# Nanobody design against an Activator of Hsp90 ATPase homologue 1/2-like protein

The target was the Activator of Hsp90 ATPase homologue 1/2-like C-terminal domain-containing protein from Bacillaceae.

Target sequence: MMEKQGSLPEIRKTIIVDAPIEKVWEAVSTSDGIAGWWMPSTFEPILGKEFILHAGPYGDSPCKVTELIPYDRVGFDWGKDWHMSFELQQLAGDRTEFALVIPAGIMRE

Starting nanobody, numbered sequentially: QVQLQESGGGLVQAGGSLRLSCAVSGIIFSYAFMYWYRQAPGKQRELVAIIAPGGLTIYADSAKGRFTISRDNTKNTVYLQMDNLKPEDTAVYYCNALAGFRDYWGQGTQVTVSS

All structures and outcomes here are computed predictions, and nothing was measured.

Trial 1. F33R + L98G underperformed the starting design in silico by a wide margin. In CDR1, F33 had packed against target W37, W38 and L100, while L98 in CDR3 had covered target I11 and L100. The variant could not be placed reliably, probably because a charged arginine and a bare glycine were poor substitutes on this nonpolar surface.

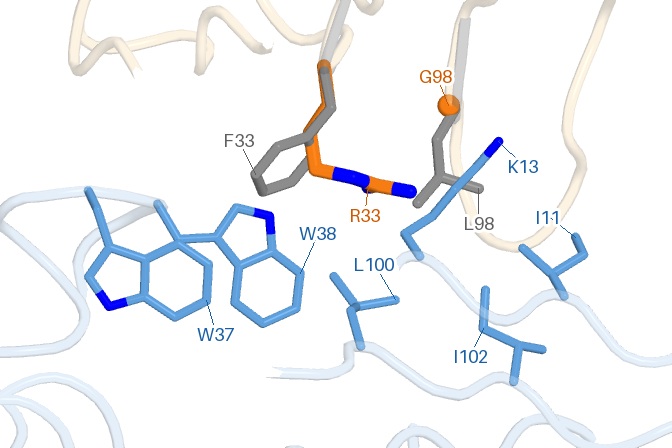
F33R + L98G laid onto the earlier pose near target I11, W37, W38 and L100, with old side chains gray, new ones orange and target residues blue. Only one of the repeated predictions is pictured each time, with dashes for its possible hydrogen bonds; a bond that most other predictions lack is treated as absent in the text.

Trial 2. R102I + D103V also heavily underperformed the start. Of these CDR3 residues, R102 had only grazed target L8 and I11, but D103 had rested on target I11 and formed a salt bridge with target K13. No dependable pose emerged, and the missing acid was the likelier cause.

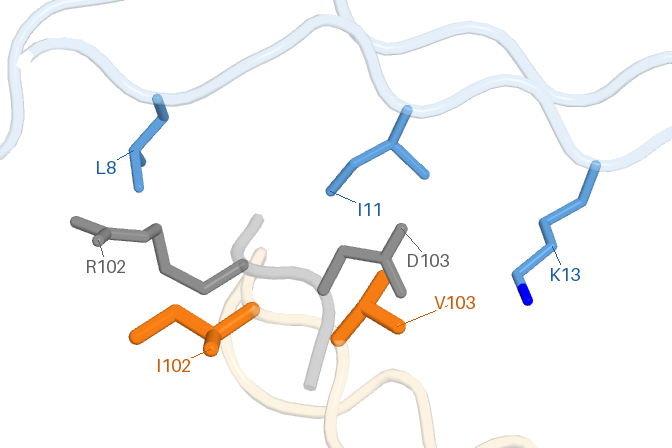
R102I + D103V beside target L8, I11 and K13.

Trial 3. With I58T + D103K, the design underperformed severely, and its placement was uncertain. Threonine offered less nonpolar surface than the CDR2 isoleucine that had touched target I15. Lysine put a positive charge where the partner of target K13 had been, plausibly turning attraction into repulsion.

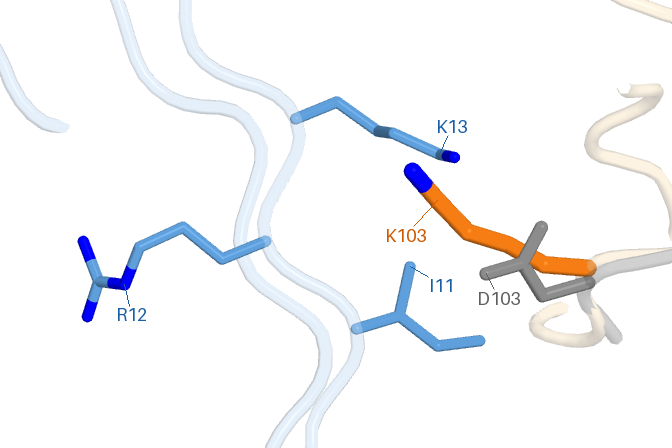
D103K laid onto the earlier pose near target I11, R12 and K13.

Trial 4. G54V + L98F underperformed the start. In CDR2, valine packed on target W37, which glycine had barely reached. F98 kept the leucine's contacts with target I11 and L100 and added target M84 and I102. These gains did not explain the decline.

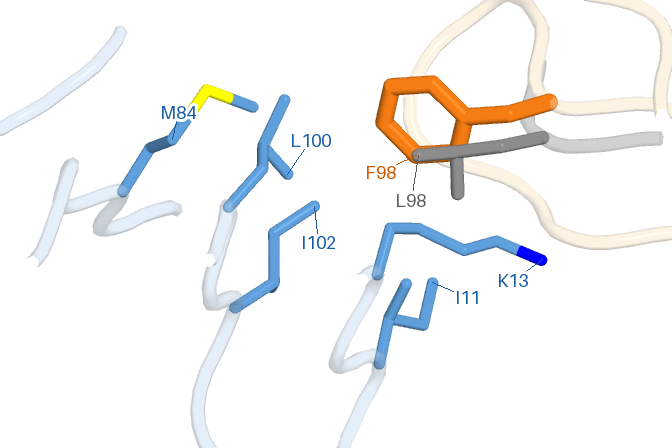
L98F among target I11, M84, L100 and I102.

Trial 5. Y35N + D103T underperformed by a large margin and gave no trustworthy pose. Both mutations altered partners of target K13, removing the CDR1 ring that lay against it and the acid that paired with its charge. Small neutral side chains probably could fill neither role.

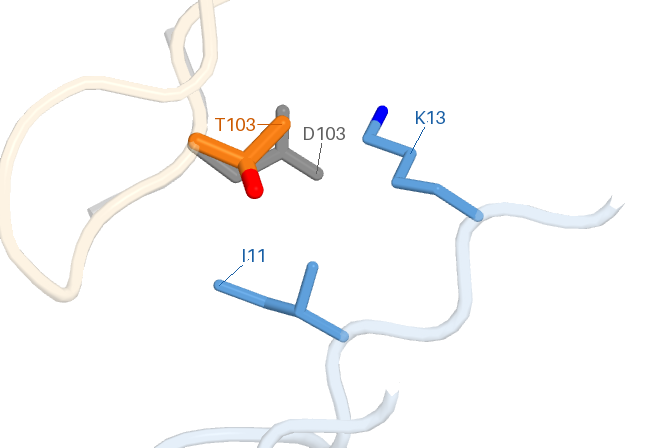
D103T laid onto the earlier pose beside target I11 and K13.

Trial 6. I28L + F33M outperformed the start in silico and became the current lead. In CDR1, L28 packed on target P57 and Y58 just as isoleucine had. M33 kept target W37 but gave up the ring's contacts with target W38 and L100. Flexible methionine may have fitted more easily, though the contacts showed no clear reason for the gain.

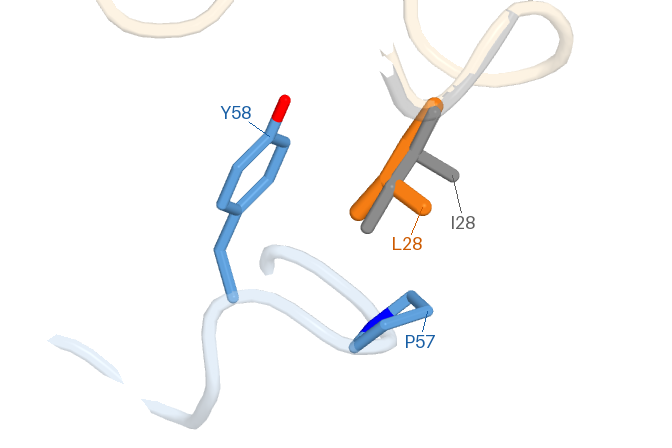
I28L against target P57 and Y58.

Trial 7. L28K + N96W underperformed the current lead badly, leaving the binding mode unresolved. Lysine brought a charge to the nonpolar contact with target P57 and Y58. In CDR3, tryptophan replaced a small residue that had hydrogen-bonded to target K13, and may have crowded that site.

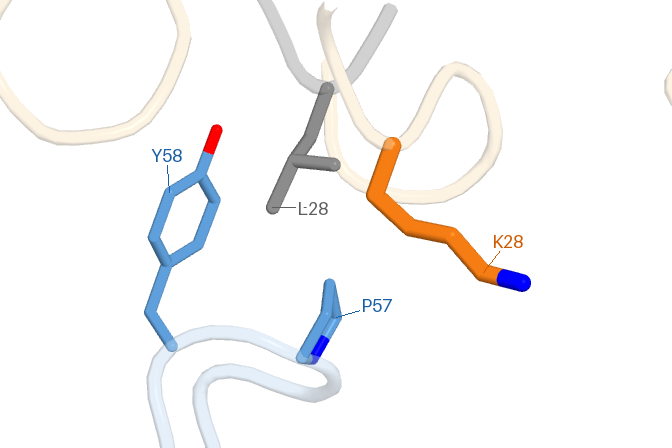
L28K near target P57 and Y58.

Trial 8. For L28I + D103L, the result was severe underperformance and no reliable pose. Isoleucine at binder position 28 had already packed on target P57 and Y58 in the starting design. Suspicion therefore fell on D103L, which matched the aspartate's shape roughly but could not form a salt bridge with target K13.

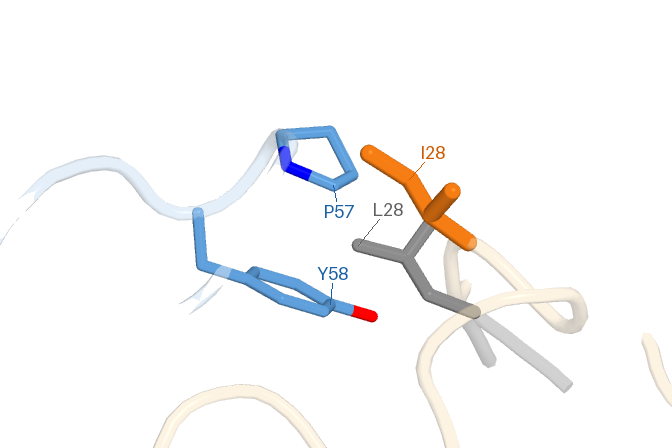
L28I near target P57 and Y58.

Trial 9. Y31R + I58E greatly underperformed the current lead. The CDR1 tyrosine had lain across target A55, G56 and P57, and binder I58 against target I15. Charging both nonpolar contacts may explain why no convincing complex was predicted.

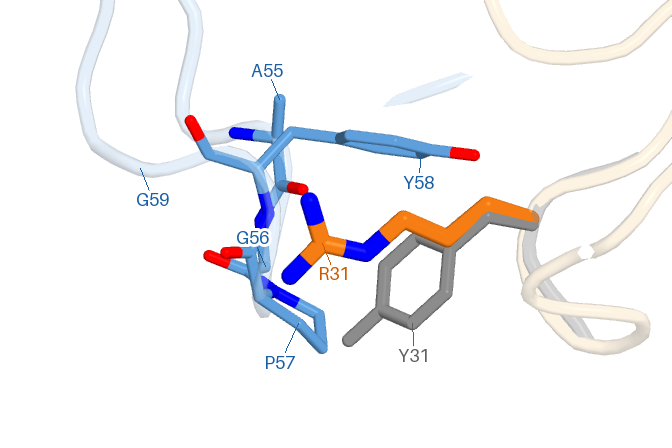
Y31R laid onto the earlier pose near target A55, G56, P57 and Y58.

Trial 10. Y31S + F101Y underperformed the current lead. Serine lost the tyrosine's packing and only brushed target P57 and Y58. In CDR3, F101 had nestled among target W78, W82, M84 and I102, whereas Y101 retained only W82 and I102. Its hydroxyl may have suited this hydrophobic cluster poorly.

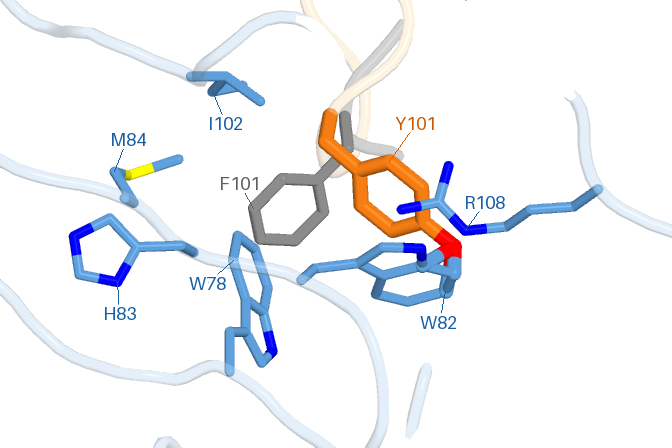
F101Y among target W78, W82, M84 and I102.

Trial 11. A large underperformance followed Y31H + L56H, with no settled pose. Histidines replaced the ring on target A55, G56 and P57 and the CDR2 leucine on target W37. Although aromatic, histidine is fairly polar and probably covered these surfaces less well.

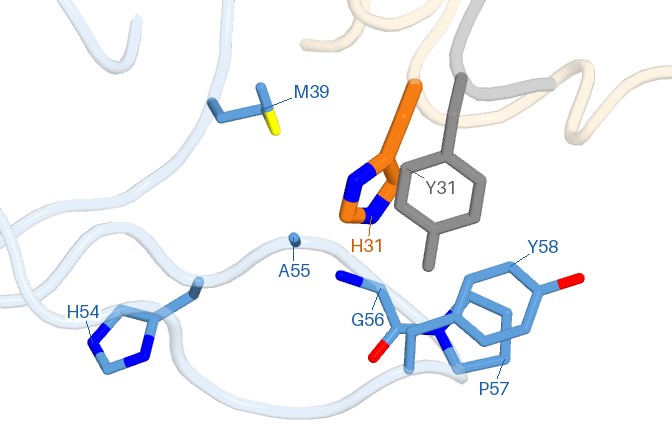
Y31H near target A55, G56, P57 and Y58.

Trial 12. L28R + Y31M underperformed the current lead. R28 made no lasting contact where leucine had packed on target P57 and Y58. M31 reached target M39 and A55 but left G56 and P57, so both mutations drew CDR1 away from the target proline.

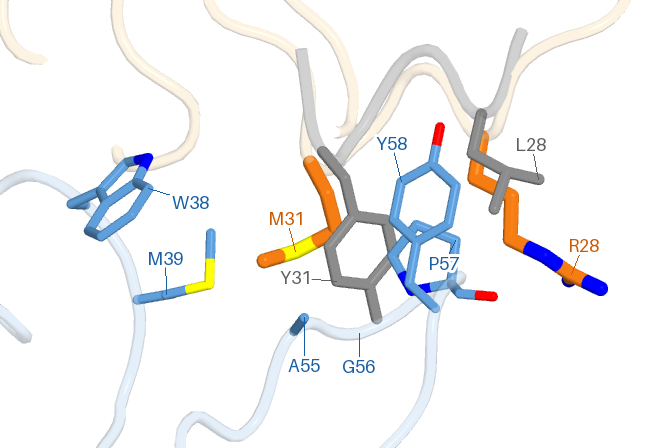
L28R + Y31M near target M39, A55, P57 and Y58.

Trial 13. L98M + G100F performed on a par with the current lead and was not kept. M98 held target L100 but lost target I11. In CDR3, F100 packed on target M39, A55 and Y58, where glycine had made no steady contact, and binder R102 gained target W82. Gains and losses may have cancelled.

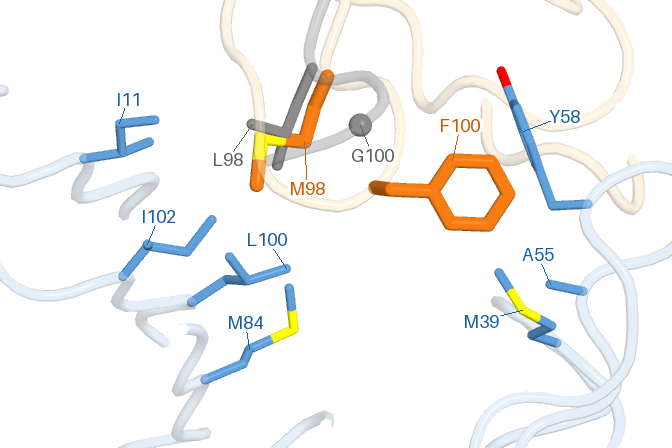
L98M + G100F near target I11, M39, A55, Y58 and L100.

Trial 14. I50V + R102F outperformed the current lead in silico and replaced it. R102 had only skimmed target L8, I11 and M107, whereas F102 packed on target W82, a plausible aromatic gain. In CDR2, the shorter V50 nearly lost its predecessor's contact with target I15, while binder I58 picked up target V17. Neither mutation was tested alone.

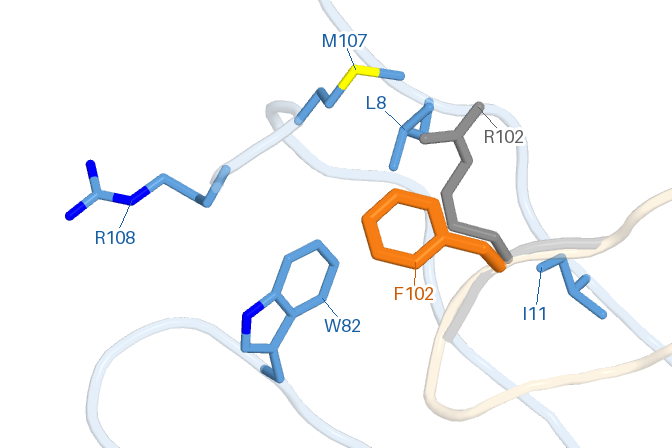
R102F near target L8, I11, W82 and M107.

Trial 15. Y31V + A52I underperformed the current lead. Valine touched target P57 and Y58 but no longer covered A55 and G56. In CDR2, I52 packed on target W37 as alanine had. Binder M33 gained target L100, but binder L56 and I58 lost target W37 and V17, respectively, suggesting that the changed side chains shifted the fit.

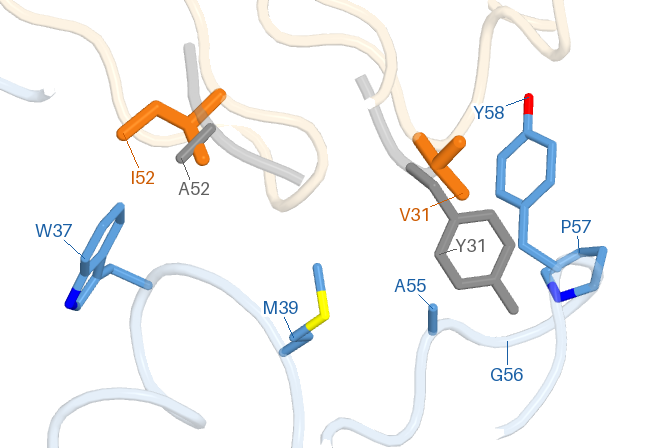
Y31V + A52I near target W37, A55, G56, P57 and Y58.

Trial 16. G54D + G100A underperformed substantially. G54 had formed a backbone-to-backbone hydrogen bond with target W37, while D54 barely met target G36 and W37. Alanine, like the glycine at binder position 100, made only marginal contact. Binder L28 gained a backbone hydrogen bond to target Y58, but binder L56 lost target W37 and binder I58 lost target V17. The acid may have been unwelcome beside this target helix.

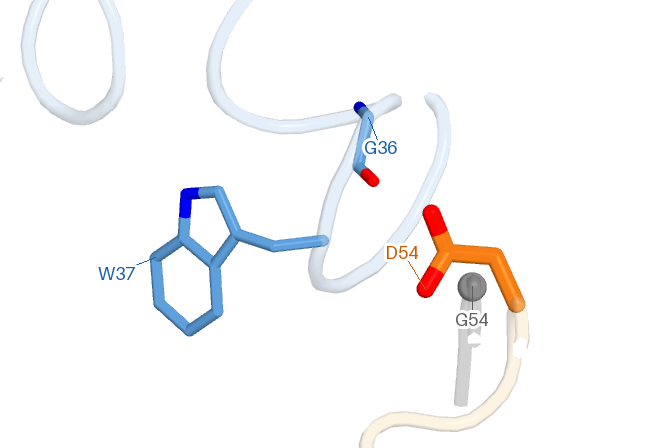
G54D beside target G36 and W37.

Trial 17. The variant I58A + F102R underperformed the current lead. A58 still touched target I15 but did not reach V17. The restored arginine left target W82 and merely grazed target L8 and I11. Each mutation gave up hydrophobic packing, which probably accounted for the decline.

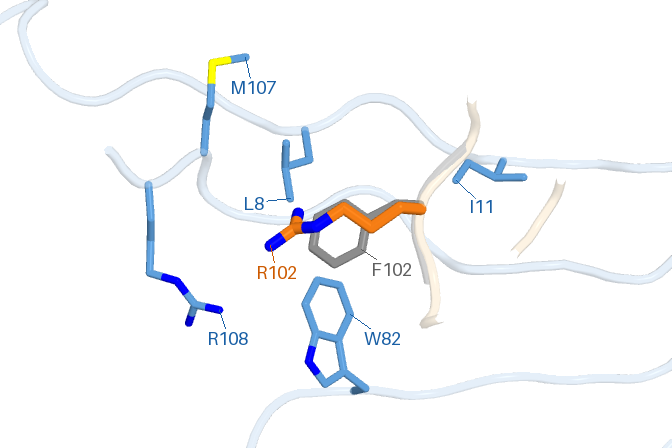
F102R near target L8, I11 and W82.

Trial 18. G54D + L56Y underperformed the current lead by a wide margin. D54 again lacked the backbone hydrogen bond to target W37, only skirting the helix from A35 to W38. Y56 kept the leucine's contact with target W37, but binder M33 and A52 lost theirs. Binder L28 also left target P57, although binder Y31 gained target Y58. Aspartate was the shared suspect here and in trial 16.

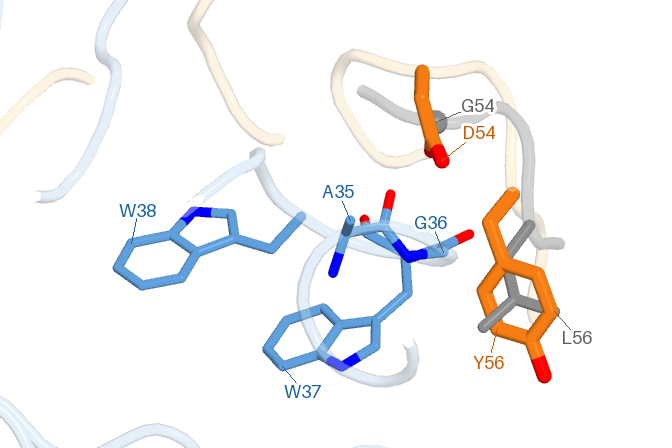
G54D + L56Y beside target A35, G36, W37 and W38.

Trial 19. Y35F + G54K outperformed the current lead in silico and was kept. F35 lay against target K13 as tyrosine had, so the hydroxyl appeared dispensable. K54 preserved the backbone hydrogen bond to target W37 and added packing on target G36 and W37, perhaps through its long aliphatic stem. Binder V50 regained target I15, while binder I58 lost target V17. The separate effects of the two mutations were not established.

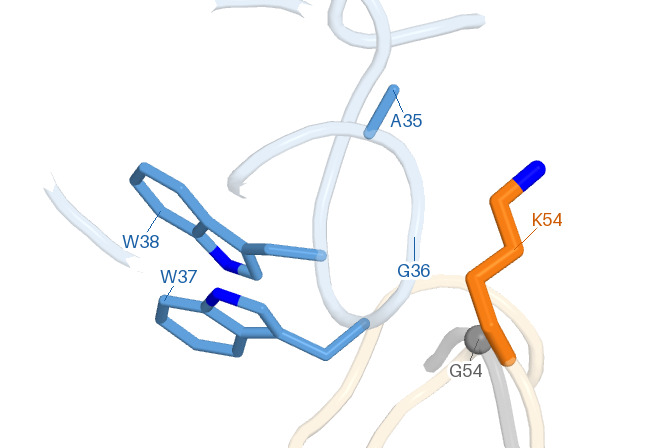
G54K beside target A35, G36, W37 and W38.

The best design overall came from trial 19 and carried I28L + F33M + Y35F + I50V + G54K + R102F. It far outperformed the start in silico, with a confidently predicted interface.

Final sequence: QVQLQESGGGLVQAGGSLRLSCAVSGILFSYAMMFWYRQAPGKQRELVAVIAPKGLTIYADSAKGRFTISRDNTKNTVYLQMDNLKPEDTAVYYCNALAGFFDYWGQGTQVTVSS

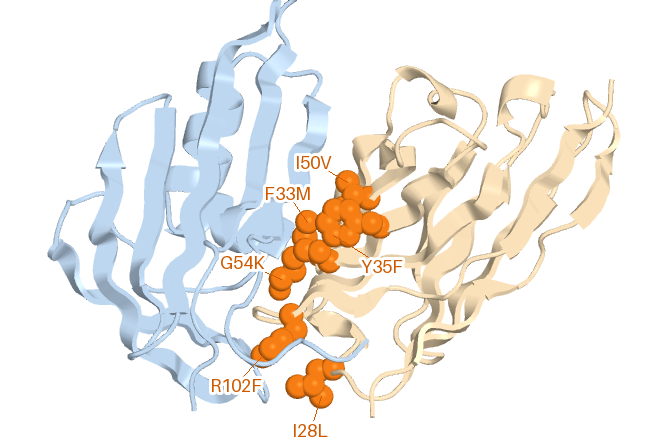
The final complex, with the target pale blue, the binder pale orange and side chains that differ from the start as orange spheres.

The predictions favored a mostly hydrophobic interface with a polar anchor at target K13. That lysine took a salt bridge from binder D103, a hydrogen bond from N96 and ring packing from F35. Every variant lacking D103 lost its pose, though each carried a second mutation. Framework residues D61 and K64 formed further salt bridges with target R95 and D18, respectively, but were never varied.

Elsewhere, the models favored nonpolar side chains: binder L28 and Y31 over the target stretch from A55 to Y58, and binder L47, V50 and I58 on target I15. In CDR3, L98 covered target I11 and L100, F101 sat among target W78, W82, M84 and I102, and F102 joined it on W82. Target W37 was surrounded by binder M33, A52, K54 and L56, with a backbone hydrogen bond from position 54.

On this paired evidence, the predictions argued against replacing binder D103 or Y31, placing aspartate at binder position 54, or putting polar groups at binder positions 28, 33, 56, 58 and 101. Extra bulk and additional contacts did not by themselves ensure a better predicted design.